Client: The target is methylated-DNA--protein-cysteine methyltransferase.

Target sequence: MEDLGSDVDNAEHDEEFFSDIVSCLERYSEGDMSALEDIELDLEGTPPFFRAAWDACRTIPPGETRSYRWLAAEAGSPQAMRAAGQAMARNRFSLIIPCHRVISSDGGLGGYGGGGLGVKARLLQMELDRATSEGVP

Starting minibinder: MLRFIFELNEGESVSSESDDGDELTIRVERDDNRLDVIIEDPDGDEMELSLTLSDEEELRRRR

Computed backbone of the complex, before any changes:
Amino acid sequence: MEDLGSDVDNAEHDEEFFSDIVSCLERYSEGDMSALEDIELDLEGTPPFFRAAWDACRTIPPGETRSYRWLAAEAGSPQAMRAAGQAMARNRFSLIIPCHRVISSDGGLGGYGGGGLGVKARLLQMELDRATSEGVP
Amino acid sequence: MLRFIFELNEGESVSSESDDGDELTIRVERDDNRLDVIIEDPDGDEMELSLTLSDEEELRRRR
Repeated sequence: MEDLGSDVDNAEHDEEFFSDIVSCLERYSEGDMSALEDIELDLEGTPPFFRAAWDACRTIPPGETRSYRWLAAEAGSPQAMRAAGQAMARNRFSLIIPCHRVISSDGGLGGYGGGGLGVKARLLQMELDRATSEGVP
Repeated sequence: MLRFIFELNEGESVSSESDDGDELTIRVERDDNRLDVIIEDPDGDEMELSLTLSDEEELRRRR
């Protein structure tokens, strides 16, 4: 009996959870830019504004960007751009919450998140390349 | 133009297979209760994703 009361249930359970995440990341790296959308995150304990910002961020399609001003408005506080930037800087779930798609209104990558601007630029370029084959511009 | 290099800390494949120099490495490290994913560009800039199984497991963790 392999799965009912199996001795390896706990170890397999833990590895399956992480293996699912790794598999989604692998598919994303191979071009399936929607591979991460179905990952459920436990955001319990997250301040309401940060949660709203992260939820809004997850609605940004690959190949598109939104401004920090847009993010603040979608999170319910249009004047809170600095807080929206902090929500992106404190994103512990990169890619799953696609903070790289949030940029400054002038098209700059912004500095709210500190490091990672090189990664952000490359992710945006990849997603734009995939989107331009269809109809974004 | 952008290529991903996927590295797992167990049977990891490390490489600079992209000839463009415009690549990202997704490095995955995990142990019993933690999954860390580091996304690096060639200049060493990083983004990360960190997951843990639970705060209760973390608080009771033993080595």

Consultant: Every structure and change in binding here is a computational prediction, unconfirmed by measurement.

Client: The first candidate has tyrosine in place of Arg34 and leucine in place of Asp41. Arg34 grazes target Phe18; Asp41 meets target Gly118 and Val119 and salt-bridges Arg122.

Consultant: It ranks lower, so the starting design remains the incumbent. No reliable pose emerges; losing the salt bridge may contribute.

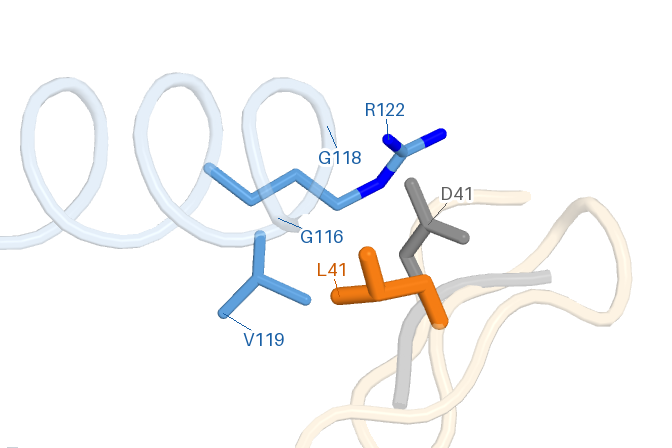
Leucine (orange) in place of Asp41 (gray), overlaid on the earlier pose, with target Gly118, Val119 and Arg122 (blue). Dashes in these pictures mark polar contacts in a single prediction; the description keeps to bonds found in a majority of the models.

Client: What about methionine in place of Leu2, which contacts target Arg122 and Met126, and aspartate in place of Asn33, which skims target Phe18?

Consultant: The pair is predicted to be helpful and is kept. Met2 lies against target Arg122 and Gln125. The pose shifts, and new salt bridges from binder Asp43 and Asp55 to target Arg122 and Arg92, respectively, may explain the gain.

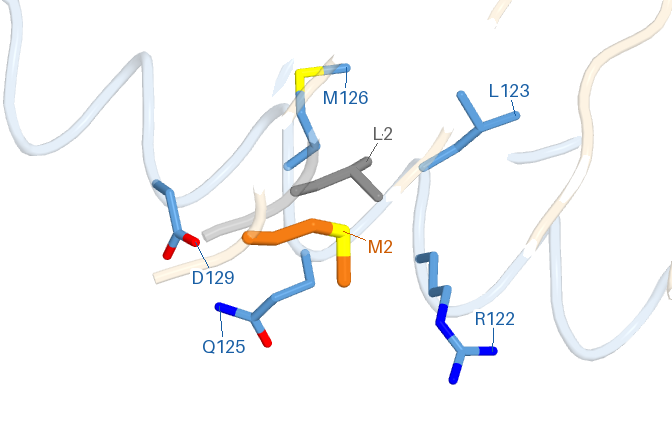
Methionine in place of Leu2, with target Arg122, Gln125 and Met126.

Client: Next come methionine in place of Phe4 and isoleucine in place of Glu58. Phe4 touches target Tyr28, Ser29 and Met126; helical Glu58 meets target Asp42 and Phe93 and salt-bridges Arg92.

Consultant: This ranks higher and becomes the incumbent. Both positions keep their partners, except for the salt bridge. Isoleucine may suit the target's aromatic Phe93 better than a charge does, though either mutation could be responsible.

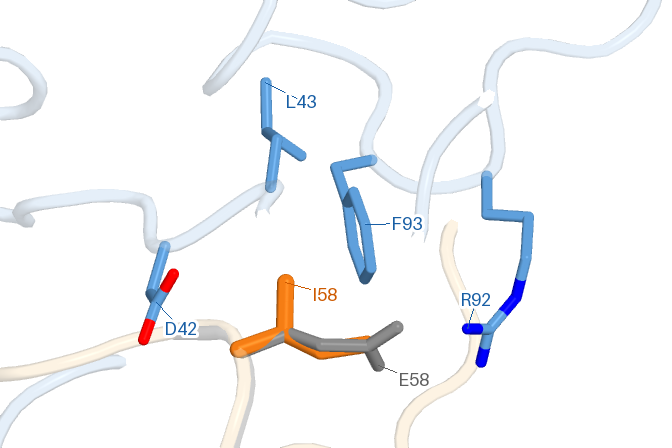
Isoleucine in place of Glu58, with target Asp42, Arg92 and Phe93.

Client: Consider serine in place of Met1, asparagine in place of Ser50, alanine in place of Leu53 and arginine in place of Glu56. The first two hardly engage. Leu53 contacts target Asp14 and Phe18, while Glu56 touches target His13 and Phe17, near Asp14.

Consultant: Together they are expected to enhance affinity, and all carry forward. Ser1, Asn50 and Ala53 make only faint contact, and Arg56 rests on target Phe17. Relieving repulsion with target Asp14 is a plausible reason.

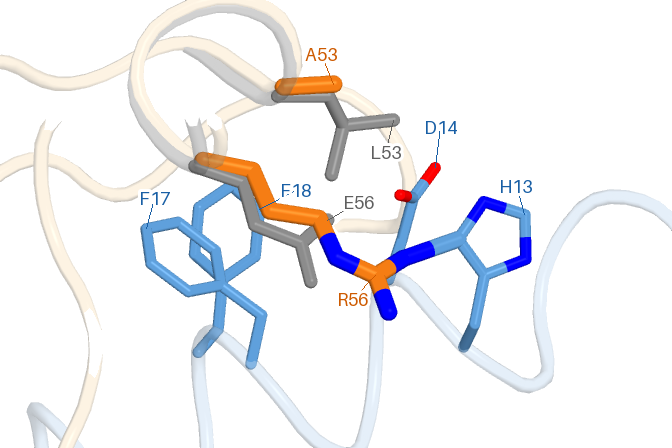
Arginine in place of Glu56 and alanine in place of Leu53, with target His13, Asp14, Phe17 and Phe18.

Client: And methionine in place of Ile26, a second-strand residue just reaching target Leu25, Tyr28 and Ser29?

Consultant: That is expected to help, and it stays. Met26 settles against target Leu25, probably because its longer, flexible side chain better spans the gap to that helix.

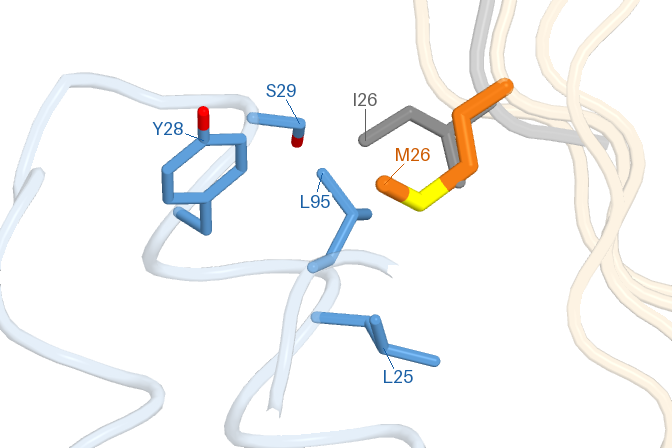
Methionine in place of Ile26, with target Leu25, Tyr28 and Ser29.

Client: Now take arginine in place of Leu8, aspartate in place of Leu24, aspartate in place of Glu48 and leucine in place of Arg60. Leu8 touches target Val22, and Leu24 target Val119, Arg122 and Leu123. The other two hydrogen-bond through their backbones to target Ser94 and Glu40.

Consultant: The candidate ranks far lower and is dropped. Its placement is uncertain, but putting charges into hydrophobic contacts is a likely cost.

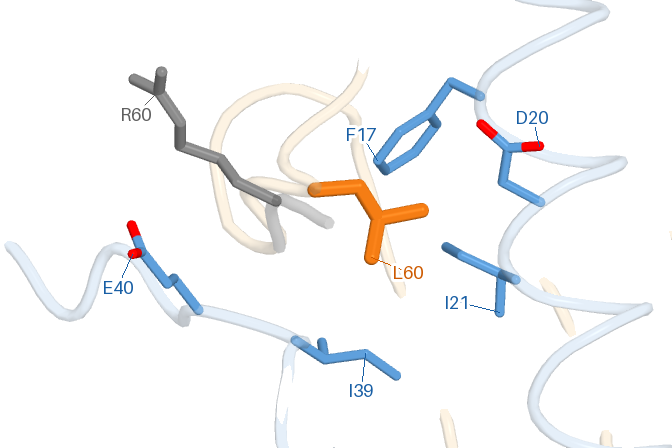
Leucine in place of Arg60, with target Asp20, Ile39 and Glu40.

Client: How about histidine in place of Leu49, which lies on the fourth strand against target Phe93 and Ile96?

Consultant: It is predicted to be harmful, so leucine stays. His49 contacts target Arg92 instead, and binder Glu48 loses its bond to target Ser94. The polar ring seems a poor match for this nonpolar patch.

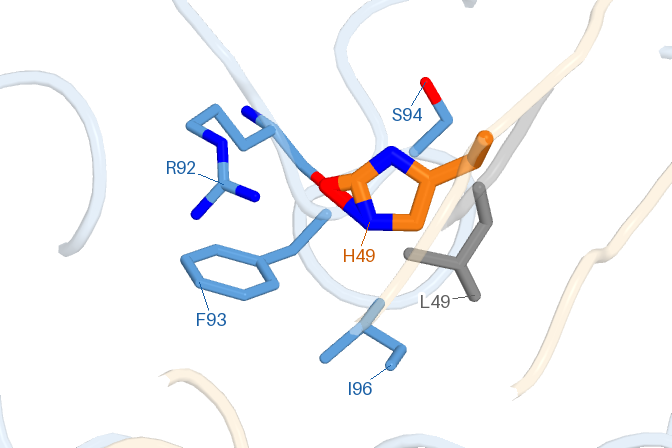
Histidine in place of Leu49, with target Arg92, Phe93 and Ile96.

Client: Another candidate has alanine in place of Gly21, histidine in place of Asp33, alanine in place of Met47 and histidine in place of Arg56. The first two make marginal contact. Met47 touches target Ser94, Val119 and Leu123; Arg56 now salt-bridges target Asp14 beside Phe17.

Consultant: This is expected to hurt greatly, and the incumbent stands. Ala47 retains only target Val119, and His56 merely brushes target Asp42. Lost packing and charge pairing could both matter.

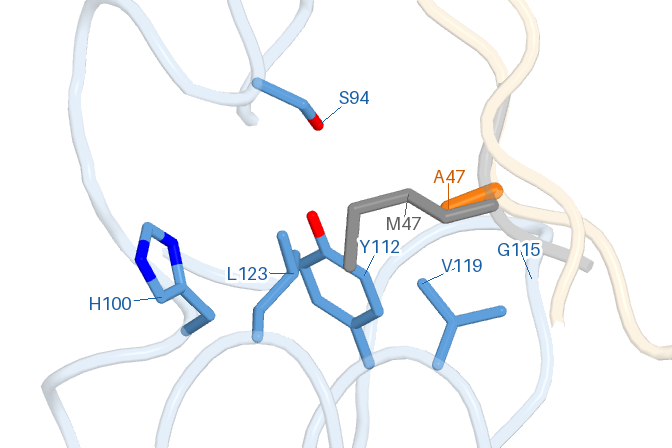
Alanine in place of Met47, with target Ser94, Val119 and Leu123.

Client: What of tryptophan in place of Leu35 and glycine in place of Ile58? Leu35 sits against target Phe18, Ile21 and Val22; Ile58 meets target Phe93 and the Asp42 backbone.

Consultant: They are expected to reduce affinity sharply, so neither is kept. Trp35 holds only target Phe18, and Gly58 scarcely reaches target Asp42. Tryptophan may be too bulky, while glycine removes a side chain and may loosen the binder's helix.

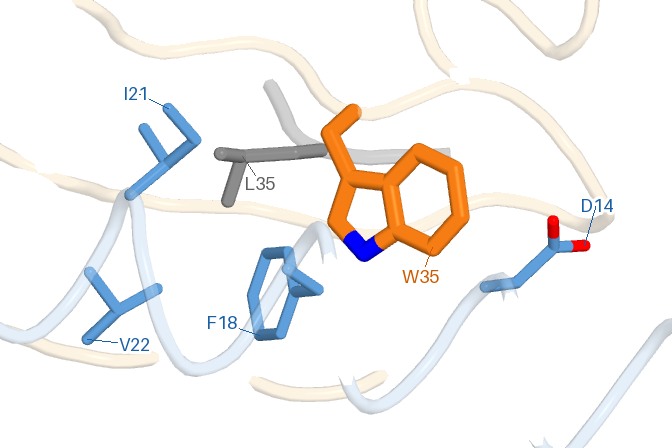
Tryptophan in place of Leu35, with target Phe18, Ile21 and Val22.

Client: And arginine in place of Leu24, with isoleucine in place of Glu46? Leu24 contacts target Val119, Arg122 and Leu123; Glu46 grazes target Gly116 and Val119.

Consultant: That ranks lower and is set aside. Ile46 gains a backbone bond to target Gly116, but Arg24 keeps only target Arg122. Like-charge repulsion and lost hydrophobic contact probably outweigh that bond.

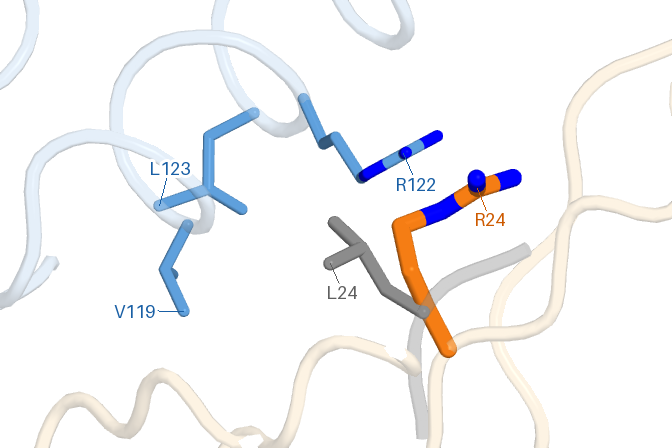
Arginine in place of Leu24, with target Val119, Arg122 and Leu123.

Client: What happens with tyrosine in place of Leu8, on the first strand against target Val22?

Consultant: It is predicted to be harmless, without an advantage, so the incumbent holds. Tyr8 also touches target Val22, suggesting either side chain can cover it.

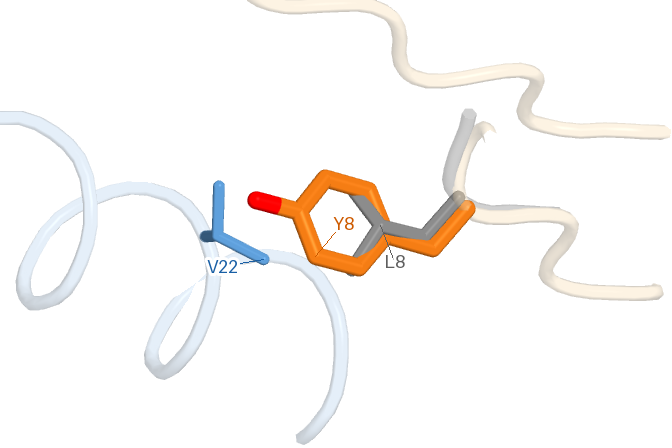
Tyrosine in place of Leu8, with target Val22.

Client: Suppose tyrosine in place of Leu8 comes with valine in place of Arg61, which salt-bridges target Asp20 and touches Cys24, near the target's Arg27.

Consultant: This pair ranks higher, and both are adopted. Tyr8 still meets target Val22, and Val61 contacts target Asp20, Ile21 and Cys24. Since tyrosine alone is neutral, valine likely supplies the gain, perhaps by adding nonpolar contact and removing repulsion.

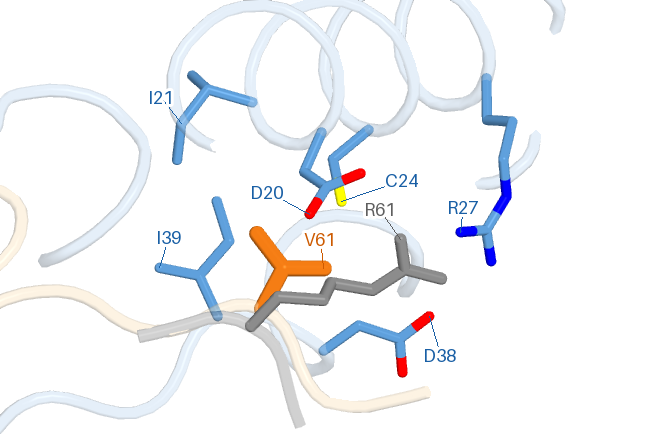
Valine in place of Arg61, with target Asp20, Ile21, Cys24 and Arg27.

Client: Next are isoleucine in place of Met2 and glutamate in place of Arg56. Met2 touches target Arg122, Gln125 and Met126, and its backbone bonds to Asp129. Arg56 engages target Asn10, His13, Asp14 and Phe17.

Consultant: The ranking is about level, and neither is kept. Ile2 preserves the packing without the bond. Glu56 hydrogen-bonds to target His13, possibly offsetting repulsion from Asp14, so the binder's positive charge here appears dispensable.

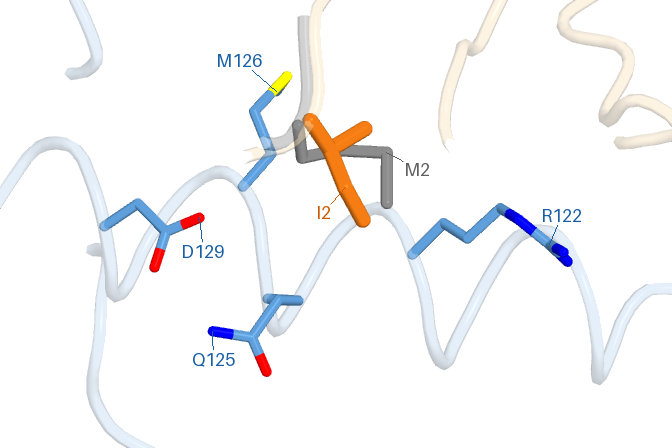
Isoleucine in place of Met2, with target Arg122, Gln125, Met126 and Asp129.

Client: What if isoleucine in place of Met2 accompanies asparagine in place of Asp45, which touches target Gly116 and bonds to the Gly118 backbone?

Consultant: Affinity is expected to stay much the same, and the incumbent remains. Ile2 packs as before, while Asn45 only skims target Gly118 and Val119. Salt bridges gained elsewhere may compensate.

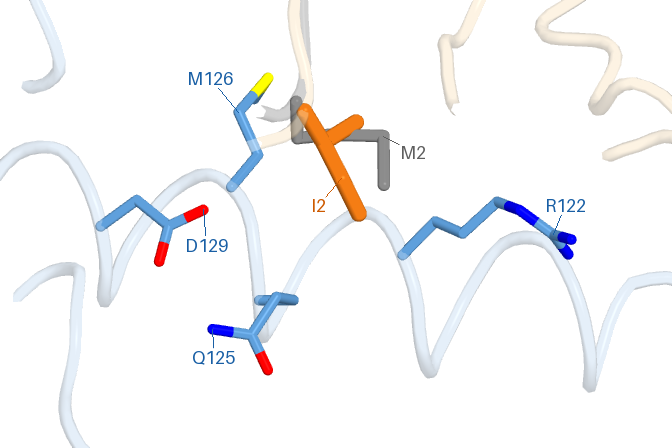
Isoleucine in place of Met2, with target Arg122, Gln125 and Met126.

Client: Consider proline in place of Gly21, glycine in place of Asp32, alanine in place of Pro42 and threonine in place of Glu46. Gly21 and Pro42 engage target Arg122, Asp32 brushes target Asp14 and Phe18, and Glu46 shares a backbone bond with target Gly116.

Consultant: The set is predicted to be helpful and joins the incumbent. The new residues make little or no contact, leaving the gain without a direct explanation. Elsewhere, binder Val37 regains target Leu25, and binder Asp45 and Arg62 add bonds to the target's backbone.

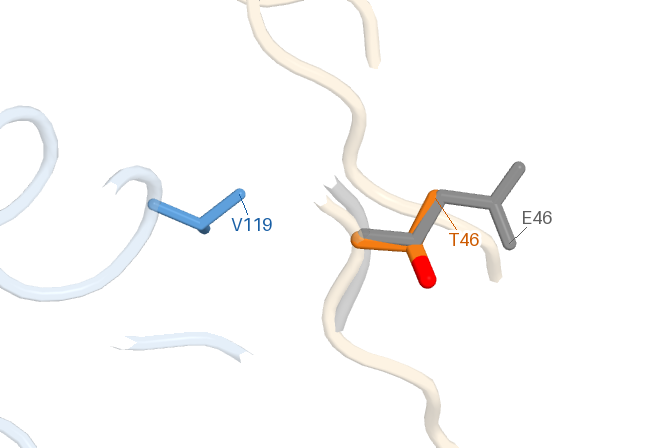
Threonine in place of Glu46, with target Val119.

Client: And alanine in place of Arg34, on the third strand at the fringe of target Phe18?

Consultant: That is predicted to be harmless, but brings no gain and is not adopted. Ala34 is equally peripheral, suggesting the long side chain adds little.

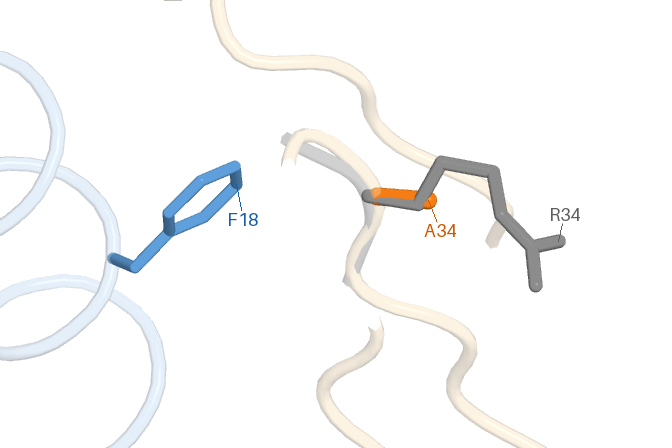
Alanine in place of Arg34, with target Phe18.

Client: Which design is best overall?

Consultant: The incumbent that adds Pro21, Gly32, Ala42 and Thr46, retaining Ser1, Met2, Met4, Tyr8, Met26, Asp33, Asn50, Ala53, Arg56, Ile58 and Val61. It ranks far higher than the start, with a confidently predicted interface.

Its sequence: SMRMIFEYNEGESVSSESDDPDELTMRVERDGDRLDVIIEDADGDTMELNLTASDREILRVRR

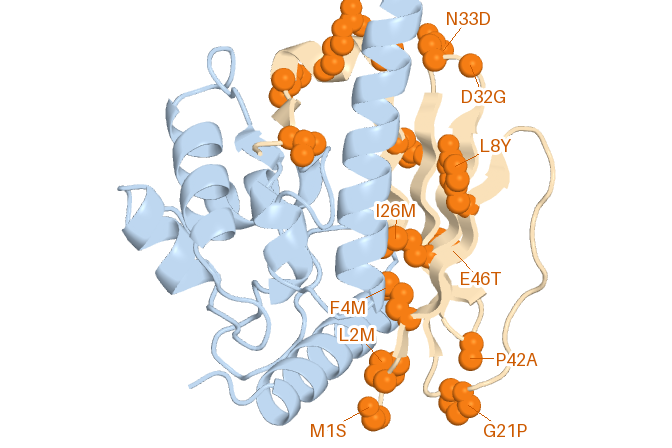
The final complex, with the target pale blue, the binder pale orange and side chains differing from the start as orange spheres.

Client: What does this target want from a binder?

Consultant: The predictions favor a broad nonpolar face with well-fitted side chains. The clearest cases are long, flexible Met26 against target Leu25, hydrophobic Leu49 against target Phe93 and Ile96, and compact Val61 against target Ile21 and Cys24. Combined mutations also suggest keeping Leu24 and Met47 by target Leu123, Leu35 by target Phe18, Ile21 and Val22, and Ile58 by target Phe93.

Around that face, the favored design pairs acidic Asp41 and Asp43 with target Arg122, and Asp55 with target Arg92. Binder residues 58, 60 and 62 bond backbone to backbone with target Asp42, Glu40 and Asp38. Binder positions 2, 8, 34, 45 and 56 tolerate some substitution. The predictions disfavor histidine at 49 and, less certainly because other mutations accompany them, charge at 24, bulk at 35, losing the acid at 41 and shrinking 47 or 58.